User: A tyrosine on one of the target's helices sits where both chains of this antibody Fv meet. The target is a helix-turn-helix DNA binding domain protein.

Target sequence: MSEPRPIYEIAGDVKDNWSNVSPYAEPYLKAMLTLNSITNYYGQDSAKSIISYFLANAQGWRGPHARRIKAELKELIKNG

Starting antibody: VH: QVQLQQSRAELARPGASVKMSCKASGYTSTIYVDQWVKQRPGQALEWIGYIFIGFGYPKNNQKFKDKATLTADKSSSTAYMQLSSLTSDDSAVYYCARVHMPVDYWGQGTTLTVSS VL: DIVLTQSPAILSVTPGDSVSLSCRASQSIYKDLHWYQQRSHESPRLLITYATKLASGIPSRFSGNGSGTDFTLNINSVETEDFGMYFCQQTYGSPLTFGGGTKLEIK

Structure prediction before any mutation:
């Protein structure tokens, strides 16, 4: 069982593989760049909540990298 | 419950500037993204841009880069839009919105009338 | 900019009718198409997100389908509260753009 990556590393992976980040997703992606673990907070918002909002607003991001990274994020909020 | 309260109607002369506000209440999130939208009577909505209140980074539709300036005050949960060099084409209703799909929150709109 | 063309511009119906509203994109936007309702003198309200998904609190008589360039909003058995304007919006490309709208009015 592999240890989850820091959220900011996953967010960097998103930036590297989503060339035109949606304006509706971009604020949550920017918040994720400041987070380490699923137990972190950005202000009063939990990392779980931020990732959930990112995923809801990233439904237009497609392809093998998007599927891989979204699956990783879904596992992270499921186990958190 | 979440409410976005916009400032009241504005009447302005051509060439002037106005600054509108959009204040959030009942909102528990510290991530505040206010979208700004223009609607002239009987016409489609136009996306002006947004501001990420947490970081203060506006992003404007290029069409509005010299017309609209988006700012924010985190401490009061208030976003602002300043419209400059007003013309009659700027007469419209302006909405602020926070969209967290599949949920959205909209202000009631601020009507701007520009007349000579 | 991605242009969204809505048709018809005006749709006159009697309550209880079922209707379909069209939105066509100038290029493929996949499923990045959202539908808004705007009643007279009110703010817009999200109805459908990502072409097919109901927004929170929206009655099931509303549904959406389509992908790519052709999208449809369906209203099954129109109620009196449904009259007003309907706009599509794309979030695939910047700037975000809206369609010209369809006015749903009582016959």

How does the antibody sit around that tyrosine?

Reply: Both chains surround it, Tyr24, with the heavy chain extending toward Tyr42 and the light chain toward Gly60. All structures and binding changes here are computed, and none is confirmed by measurement. Numbering runs sequentially along each chain, and residues without a chain label are the target's. Each step is compared with the template, the best design so far.

User: In CDR-H1, heavy-chain Val33 rests on Pro27. What does isoleucine in its place do?

Reply: It is predicted to stabilize the complex and enters the template. Isoleucine reaches Tyr24 as well as Pro27, so its extra carbon probably fills space between the rings.

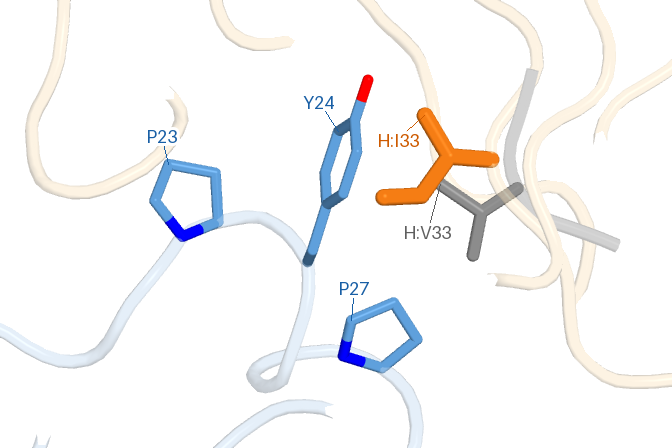
Isoleucine (orange) in place of heavy-chain Val33 (gray), with the target's Pro23, Tyr24 and Pro27 (blue). These views use one predicted model apiece and draw its polar contacts as dashes; the description keeps to bonds found in a majority of the models.

User: Heavy-chain Pro102, in CDR-H3, lies against Tyr53. What about leucine there?

Reply: That ranks worse, so proline stays. Leucine finds no lasting contact, and heavy-chain Met101 shifts from Tyr24 toward Tyr53 and Ala56. Proline's rigidity may help shape the loop.

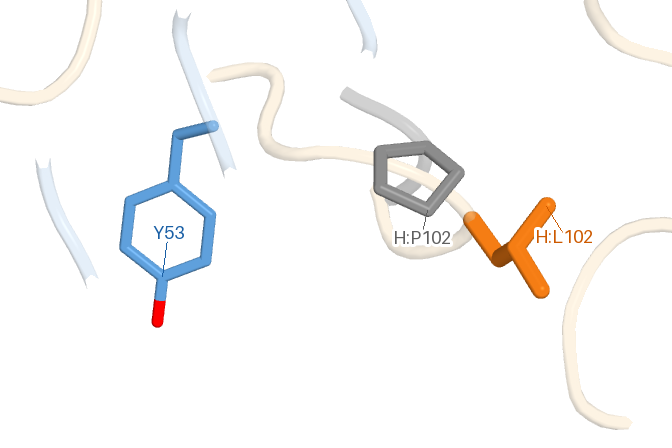
Leucine in place of heavy-chain Pro102, beside Tyr53.

User: Suppose that swap comes with leucine in place of heavy-chain Ile31 and serine in place of light-chain Tyr92? The isoleucine touches Pro27, Tyr28, Ala31, Tyr42, Asp45 and Ile50; the tyrosine only grazes the target around Pro23.

Reply: The combination is predicted to be damaging and is dropped. Heavy-chain Leu31 misses Pro27, and heavy-chain Thr30 loses hydrogen bonds to Tyr42 and Asp45. Heavy-chain Leu102, already unfavorable alone, could account for the result.

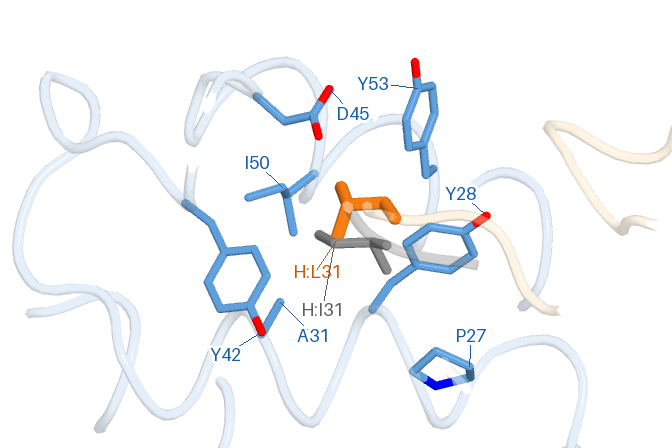
Leucine in place of heavy-chain Ile31, among Tyr28, Tyr42, Asp45 and Ile50.

User: What about leucine in place of heavy-chain Phe52, glutamine in place of heavy-chain His100 and serine in place of light-chain Gly93? The phenylalanine covers Glu26, Pro27 and Lys30, the histidine hydrogen-bonds to Tyr28 and Tyr53, and the glycine skims Asn20 and Pro23.

Reply: This design is predicted to bind more weakly, leaving the template unchanged. The leucine keeps Pro27 and Lys30, while glutamine leans on Tyr53 without either hydrogen bond. That loss is a plausible cause, though not isolated.

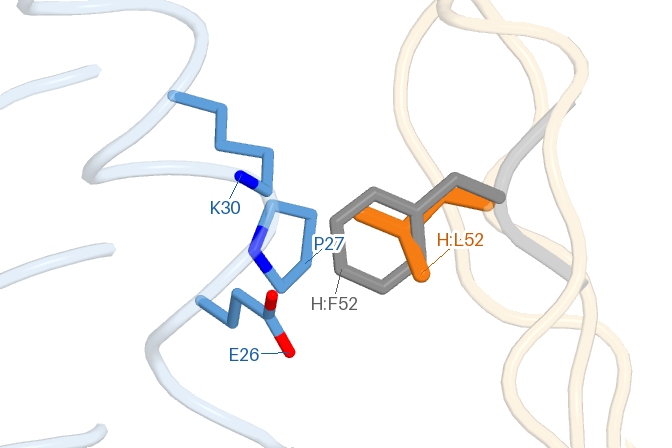
Leucine in place of heavy-chain Phe52, near Glu26, Pro27 and Lys30.

User: Take leucine in place of heavy-chain Ile31 again, with serine in place of light-chain Tyr30, which lies on Gly60, and threonine in place of light-chain Gly93. How does that fare?

Reply: It ranks better, and all three swaps carry forward. Serine hydrogen-bonds to the Gly60 backbone and threonine to Asn20, while leucine retains Tyr42, Asp45 and Ile50. Small hydroxyl side chains may suit these polar loops, but the credit is shared.

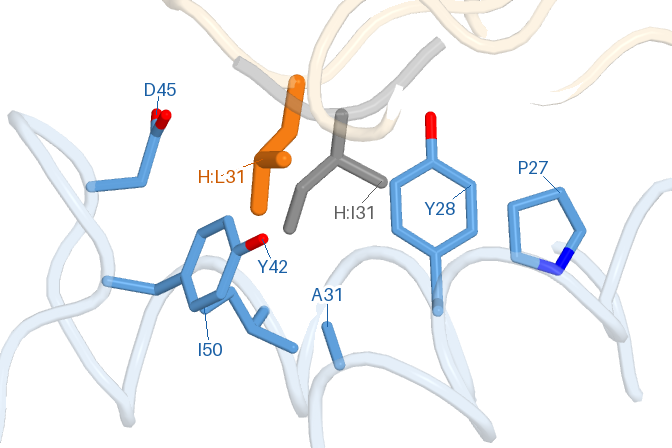
Leucine in place of heavy-chain Ile31, with Tyr42, Asp45 and Ile50.

User: In CDR-L2, light-chain Tyr50 lies against Asn57 and Gln59 and hydrogen-bonds to the Asn57 backbone. What does valine do there?

Reply: It is predicted to destabilize the complex greatly, so tyrosine remains. Valine touches only Gln59, apparently too short to reach Asn57, and has no hydroxyl to offer.

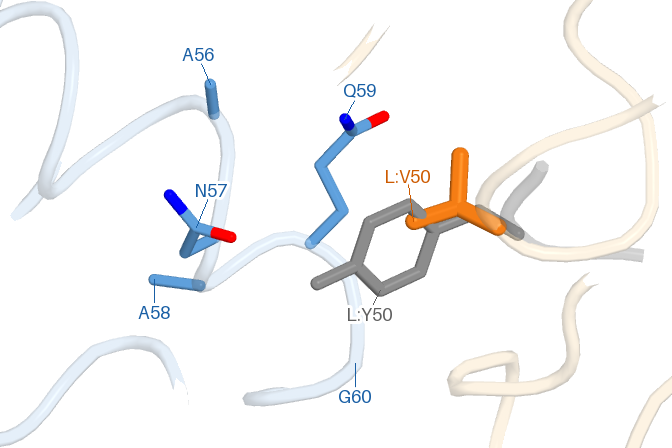
Valine in place of light-chain Tyr50, near Asn57 and Gln59.

User: Next come serine in place of heavy-chain Ile33, tyrosine in place of heavy-chain Phe55 and glutamate in place of light-chain Thr93. The isoleucine spans Tyr24 and Pro27, the phenylalanine meets Lys30, Ala31 and Tyr42, and the threonine bonds to Asn20. What happens?

Reply: The set ranks worse and is discarded. Glutamate preserves the Asn20 bond, but serine loses steady contact and tyrosine keeps only Tyr42. Reduced nonpolar packing is the likely cost.

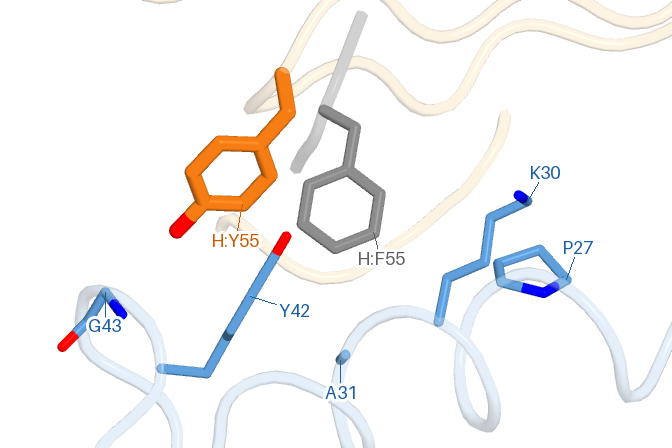
Tyrosine in place of heavy-chain Phe55, near Lys30, Ala31 and Tyr42.

User: And asparagine in place of heavy-chain Thr30, histidine in place of light-chain Tyr50 and leucine in place of light-chain Tyr92? These positions hydrogen-bond to Asp45, Asn57 and Asn20 respectively, the last through its backbone.

Reply: Weaker binding is predicted, so the template stands. Each of those bonds disappears, although histidine still lies against Asn57 and Gln59. A ring alone may not suffice there, but the other swaps cloud that reading.

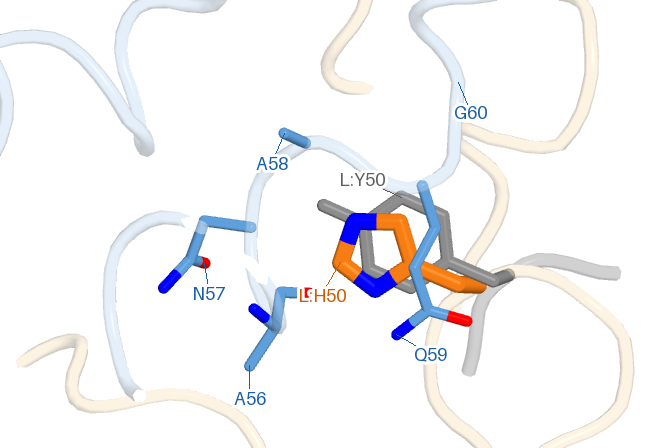
Histidine in place of light-chain Tyr50, beside Asn57 and Gln59.

User: Heavy-chain Gly54 has no steady contact, light-chain Tyr92 has its backbone bond to Asn20, and light-chain Ser94 brushes Pro23. What if they become glutamate, serine and alanine, respectively?

Reply: Together they are predicted to be advantageous and join the template. Glutamate lies against Tyr42 and hydrogen-bonds to it, while serine and alanine touch little or nothing. The new Tyr42 contact may offset heavy-chain Thr30 losing its Asp45 bonds, though no swap is tested alone.

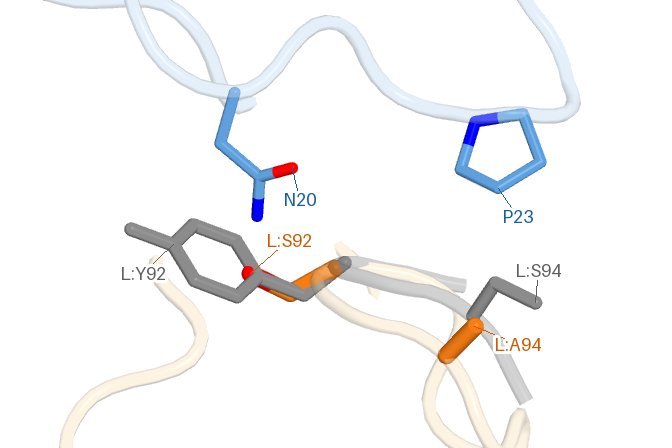
Serine in place of light-chain Tyr92 and alanine in place of light-chain Ser94, near Asn20 and Pro23.

User: What about glutamate in place of heavy-chain Tyr57, asparagine in place of heavy-chain His100 and serine in place of light-chain Asp32? The tyrosine has no stable contact, the histidine sits against Tyr28 and Tyr53, and the aspartate grazes Gly60.

Reply: That ranks far worse, and none is kept. Glutamate forms a salt bridge with Lys30 but sits near the like-charged Glu26. Asparagine maintains a hydrogen bond to Tyr28 yet packs against neither tyrosine. Repulsion and lost packing may both contribute.

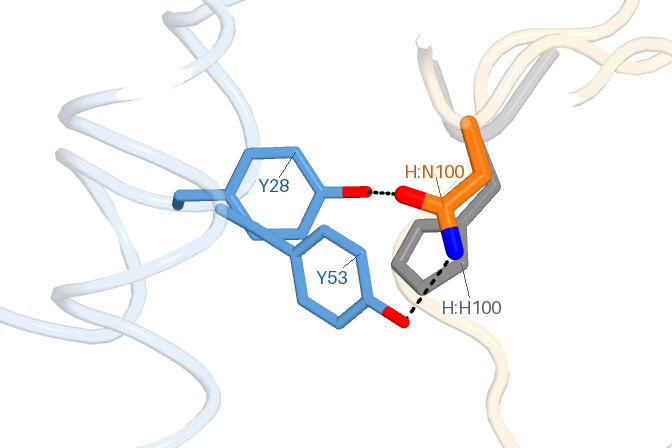
Asparagine in place of heavy-chain His100, with Tyr28 and Tyr53.

User: Heavy-chain Phe52 now touches Glu26 and Pro27. How does leucine do there by itself?

Reply: The design is predicted to bind more tightly and becomes the template. Leucine also reaches Lys30, and heavy-chain Tyr50 regains a hydrogen bond to Glu26. A smaller, flexible side chain may fit this helix face better, suggesting that its earlier setback came from the accompanying swaps or the older template.

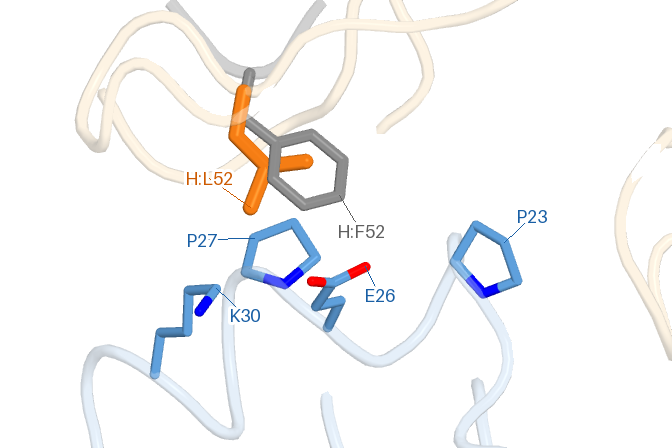
Leucine in place of heavy-chain Phe52, against Glu26, Pro27 and Lys30.

User: Consider tryptophan in place of heavy-chain Tyr32, lysine in place of light-chain Tyr50 and threonine in place of light-chain Ser92. The light-chain tyrosine holds Asn57 and Gln59; the others only skim Pro27 and the Asn20 loop, respectively. What follows?

Reply: The change is predicted to be severely damaging and is set aside. Lysine bonds to the Ala56 backbone but abandons Asn57 and Gln59, and light-chain Ser30 lets go of Gly60. Tryptophan and threonine add little. As with valine, losing the tyrosine probably matters.

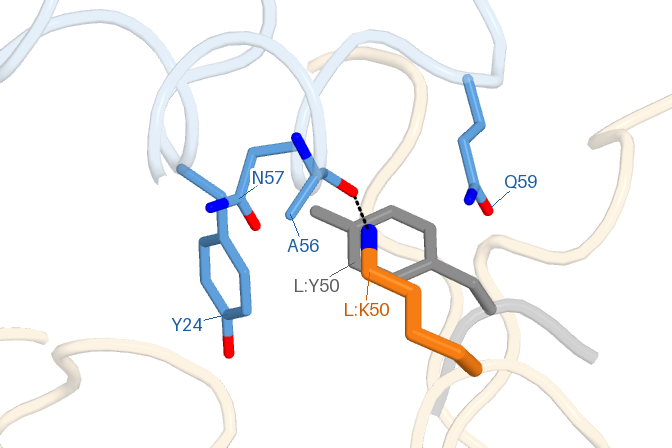
Lysine in place of light-chain Tyr50, near Ala56, Asn57 and Gln59.

User: Heavy-chain Gln35 hydrogen-bonds to Tyr24. What does arginine do in its place?

Reply: A large destabilization is predicted, so glutamine stays. Arginine still bonds to Tyr24 and packs against it, but light-chain His34 and light-chain Gln89 lose their contacts with that residue. The bulky, charged group probably crowds the pocket.

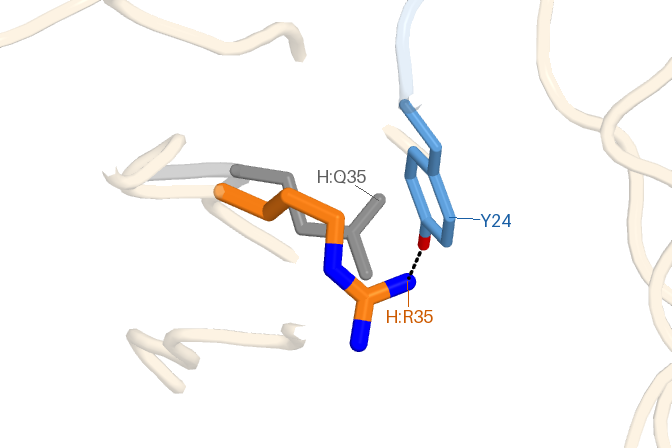
Arginine in place of heavy-chain Gln35, beside Tyr24.

User: And glycine in place of heavy-chain Phe55, which rests on Lys30 and Tyr42?

Reply: It ranks much worse and is not retained. Glycine makes no steady contact, and heavy-chain Leu52 slips off Glu26. The ring likely both covers the target and supports neighboring packing.

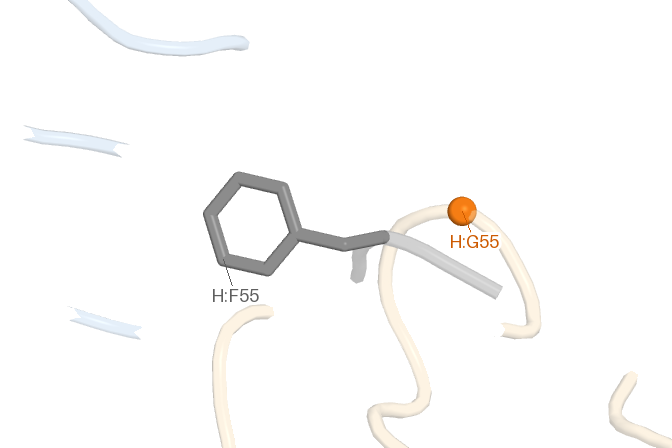
Glycine in place of heavy-chain Phe55, with the old binder laid onto the new pose and no target residue close enough to draw.

User: What about alanine in place of heavy-chain Tyr32, proline in place of heavy-chain Val99 and glutamine in place of heavy-chain His100? The tyrosine grazes Pro27, the valine touches Tyr24, and the histidine contacts Tyr53 and bonds to Tyr28.

Reply: Much weaker binding is predicted, and the template holds. Proline keeps Tyr24, but glutamine hardly reaches Tyr28 or Tyr53, and alanine only brushes Tyr28. Losing the histidine ring may be responsible, though proline could also distort the loop.

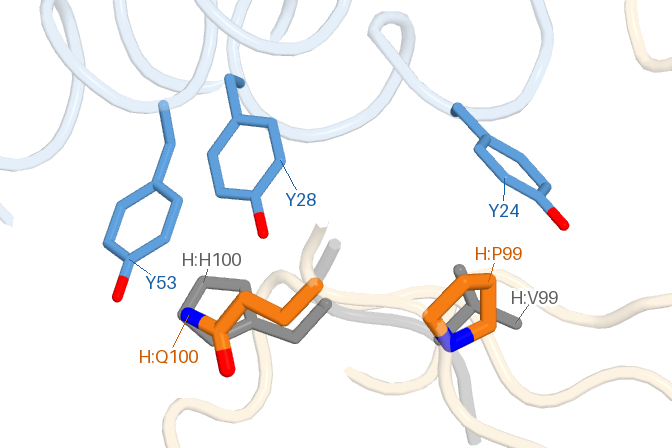
Glutamine in place of heavy-chain His100 and proline in place of heavy-chain Val99, near Tyr24, Tyr28 and Tyr53.

User: Which design is best overall?

Reply: The template that gains heavy-chain Leu52 ranks far better than the start, with a confidently predicted interface. Its other heavy-chain changes are Leu31, Ile33 and Glu54, and its light-chain changes are Ser30, Ser92, Thr93 and Ala94.

Final sequence: VH: QVQLQQSRAELARPGASVKMSCKASGYTSTLYIDQWVKQRPGQALEWIGYILIEFGYPKNNQKFKDKATLTADKSSSTAYMQLSSLTSDDSAVYYCARVHMPVDYWGQGTTLTVSS VL: DIVLTQSPAILSVTPGDSVSLSCRASQSISKDLHWYQQRSHESPRLLITYATKLASGIPSRFSGNGSGTDFTLNINSVETEDFGMYFCQQTSTAPLTFGGGTKLEIK

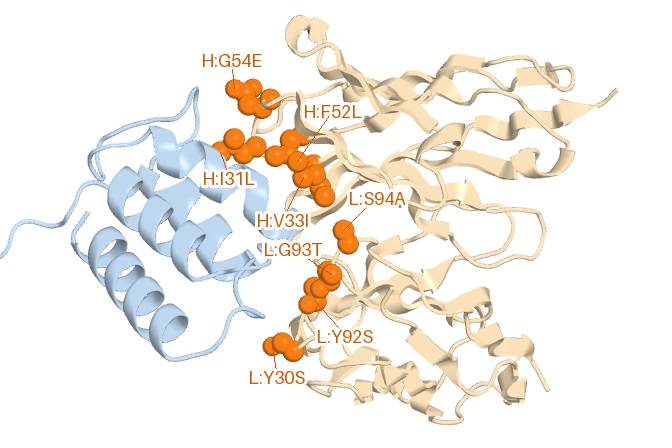
The final complex, with the target pale blue, the binder pale orange and side chains that differ from the start as orange spheres.

User: What does this target want from a binder?

Reply: The predictions favor a snug pocket for Tyr24, with neutral hydrogen-bonding partners in heavy-chain Gln35 and light-chain Gln89. The helix face around Pro27 and Lys30 suits the nonpolar heavy-chain residues Ile33, Leu52 and Phe55. Rings are favored at light-chain Tyr50, against Asn57 and Gln59, and probably at heavy-chain His100, against Tyr28 and Tyr53, although the histidine is never swapped alone.

With less certainty, because they arrive in groups, polar side chains suit the target's loops: heavy-chain Glu54 at Tyr42, light-chain Ser30 at Gly60 and light-chain Thr93 at Asn20. The predictions argue against arginine in the Tyr24 pocket, stripping away contacting rings at heavy-chain Phe55 or light-chain Tyr50, leucine in place of heavy-chain Pro102 and, tentatively, negative charge beside Glu26.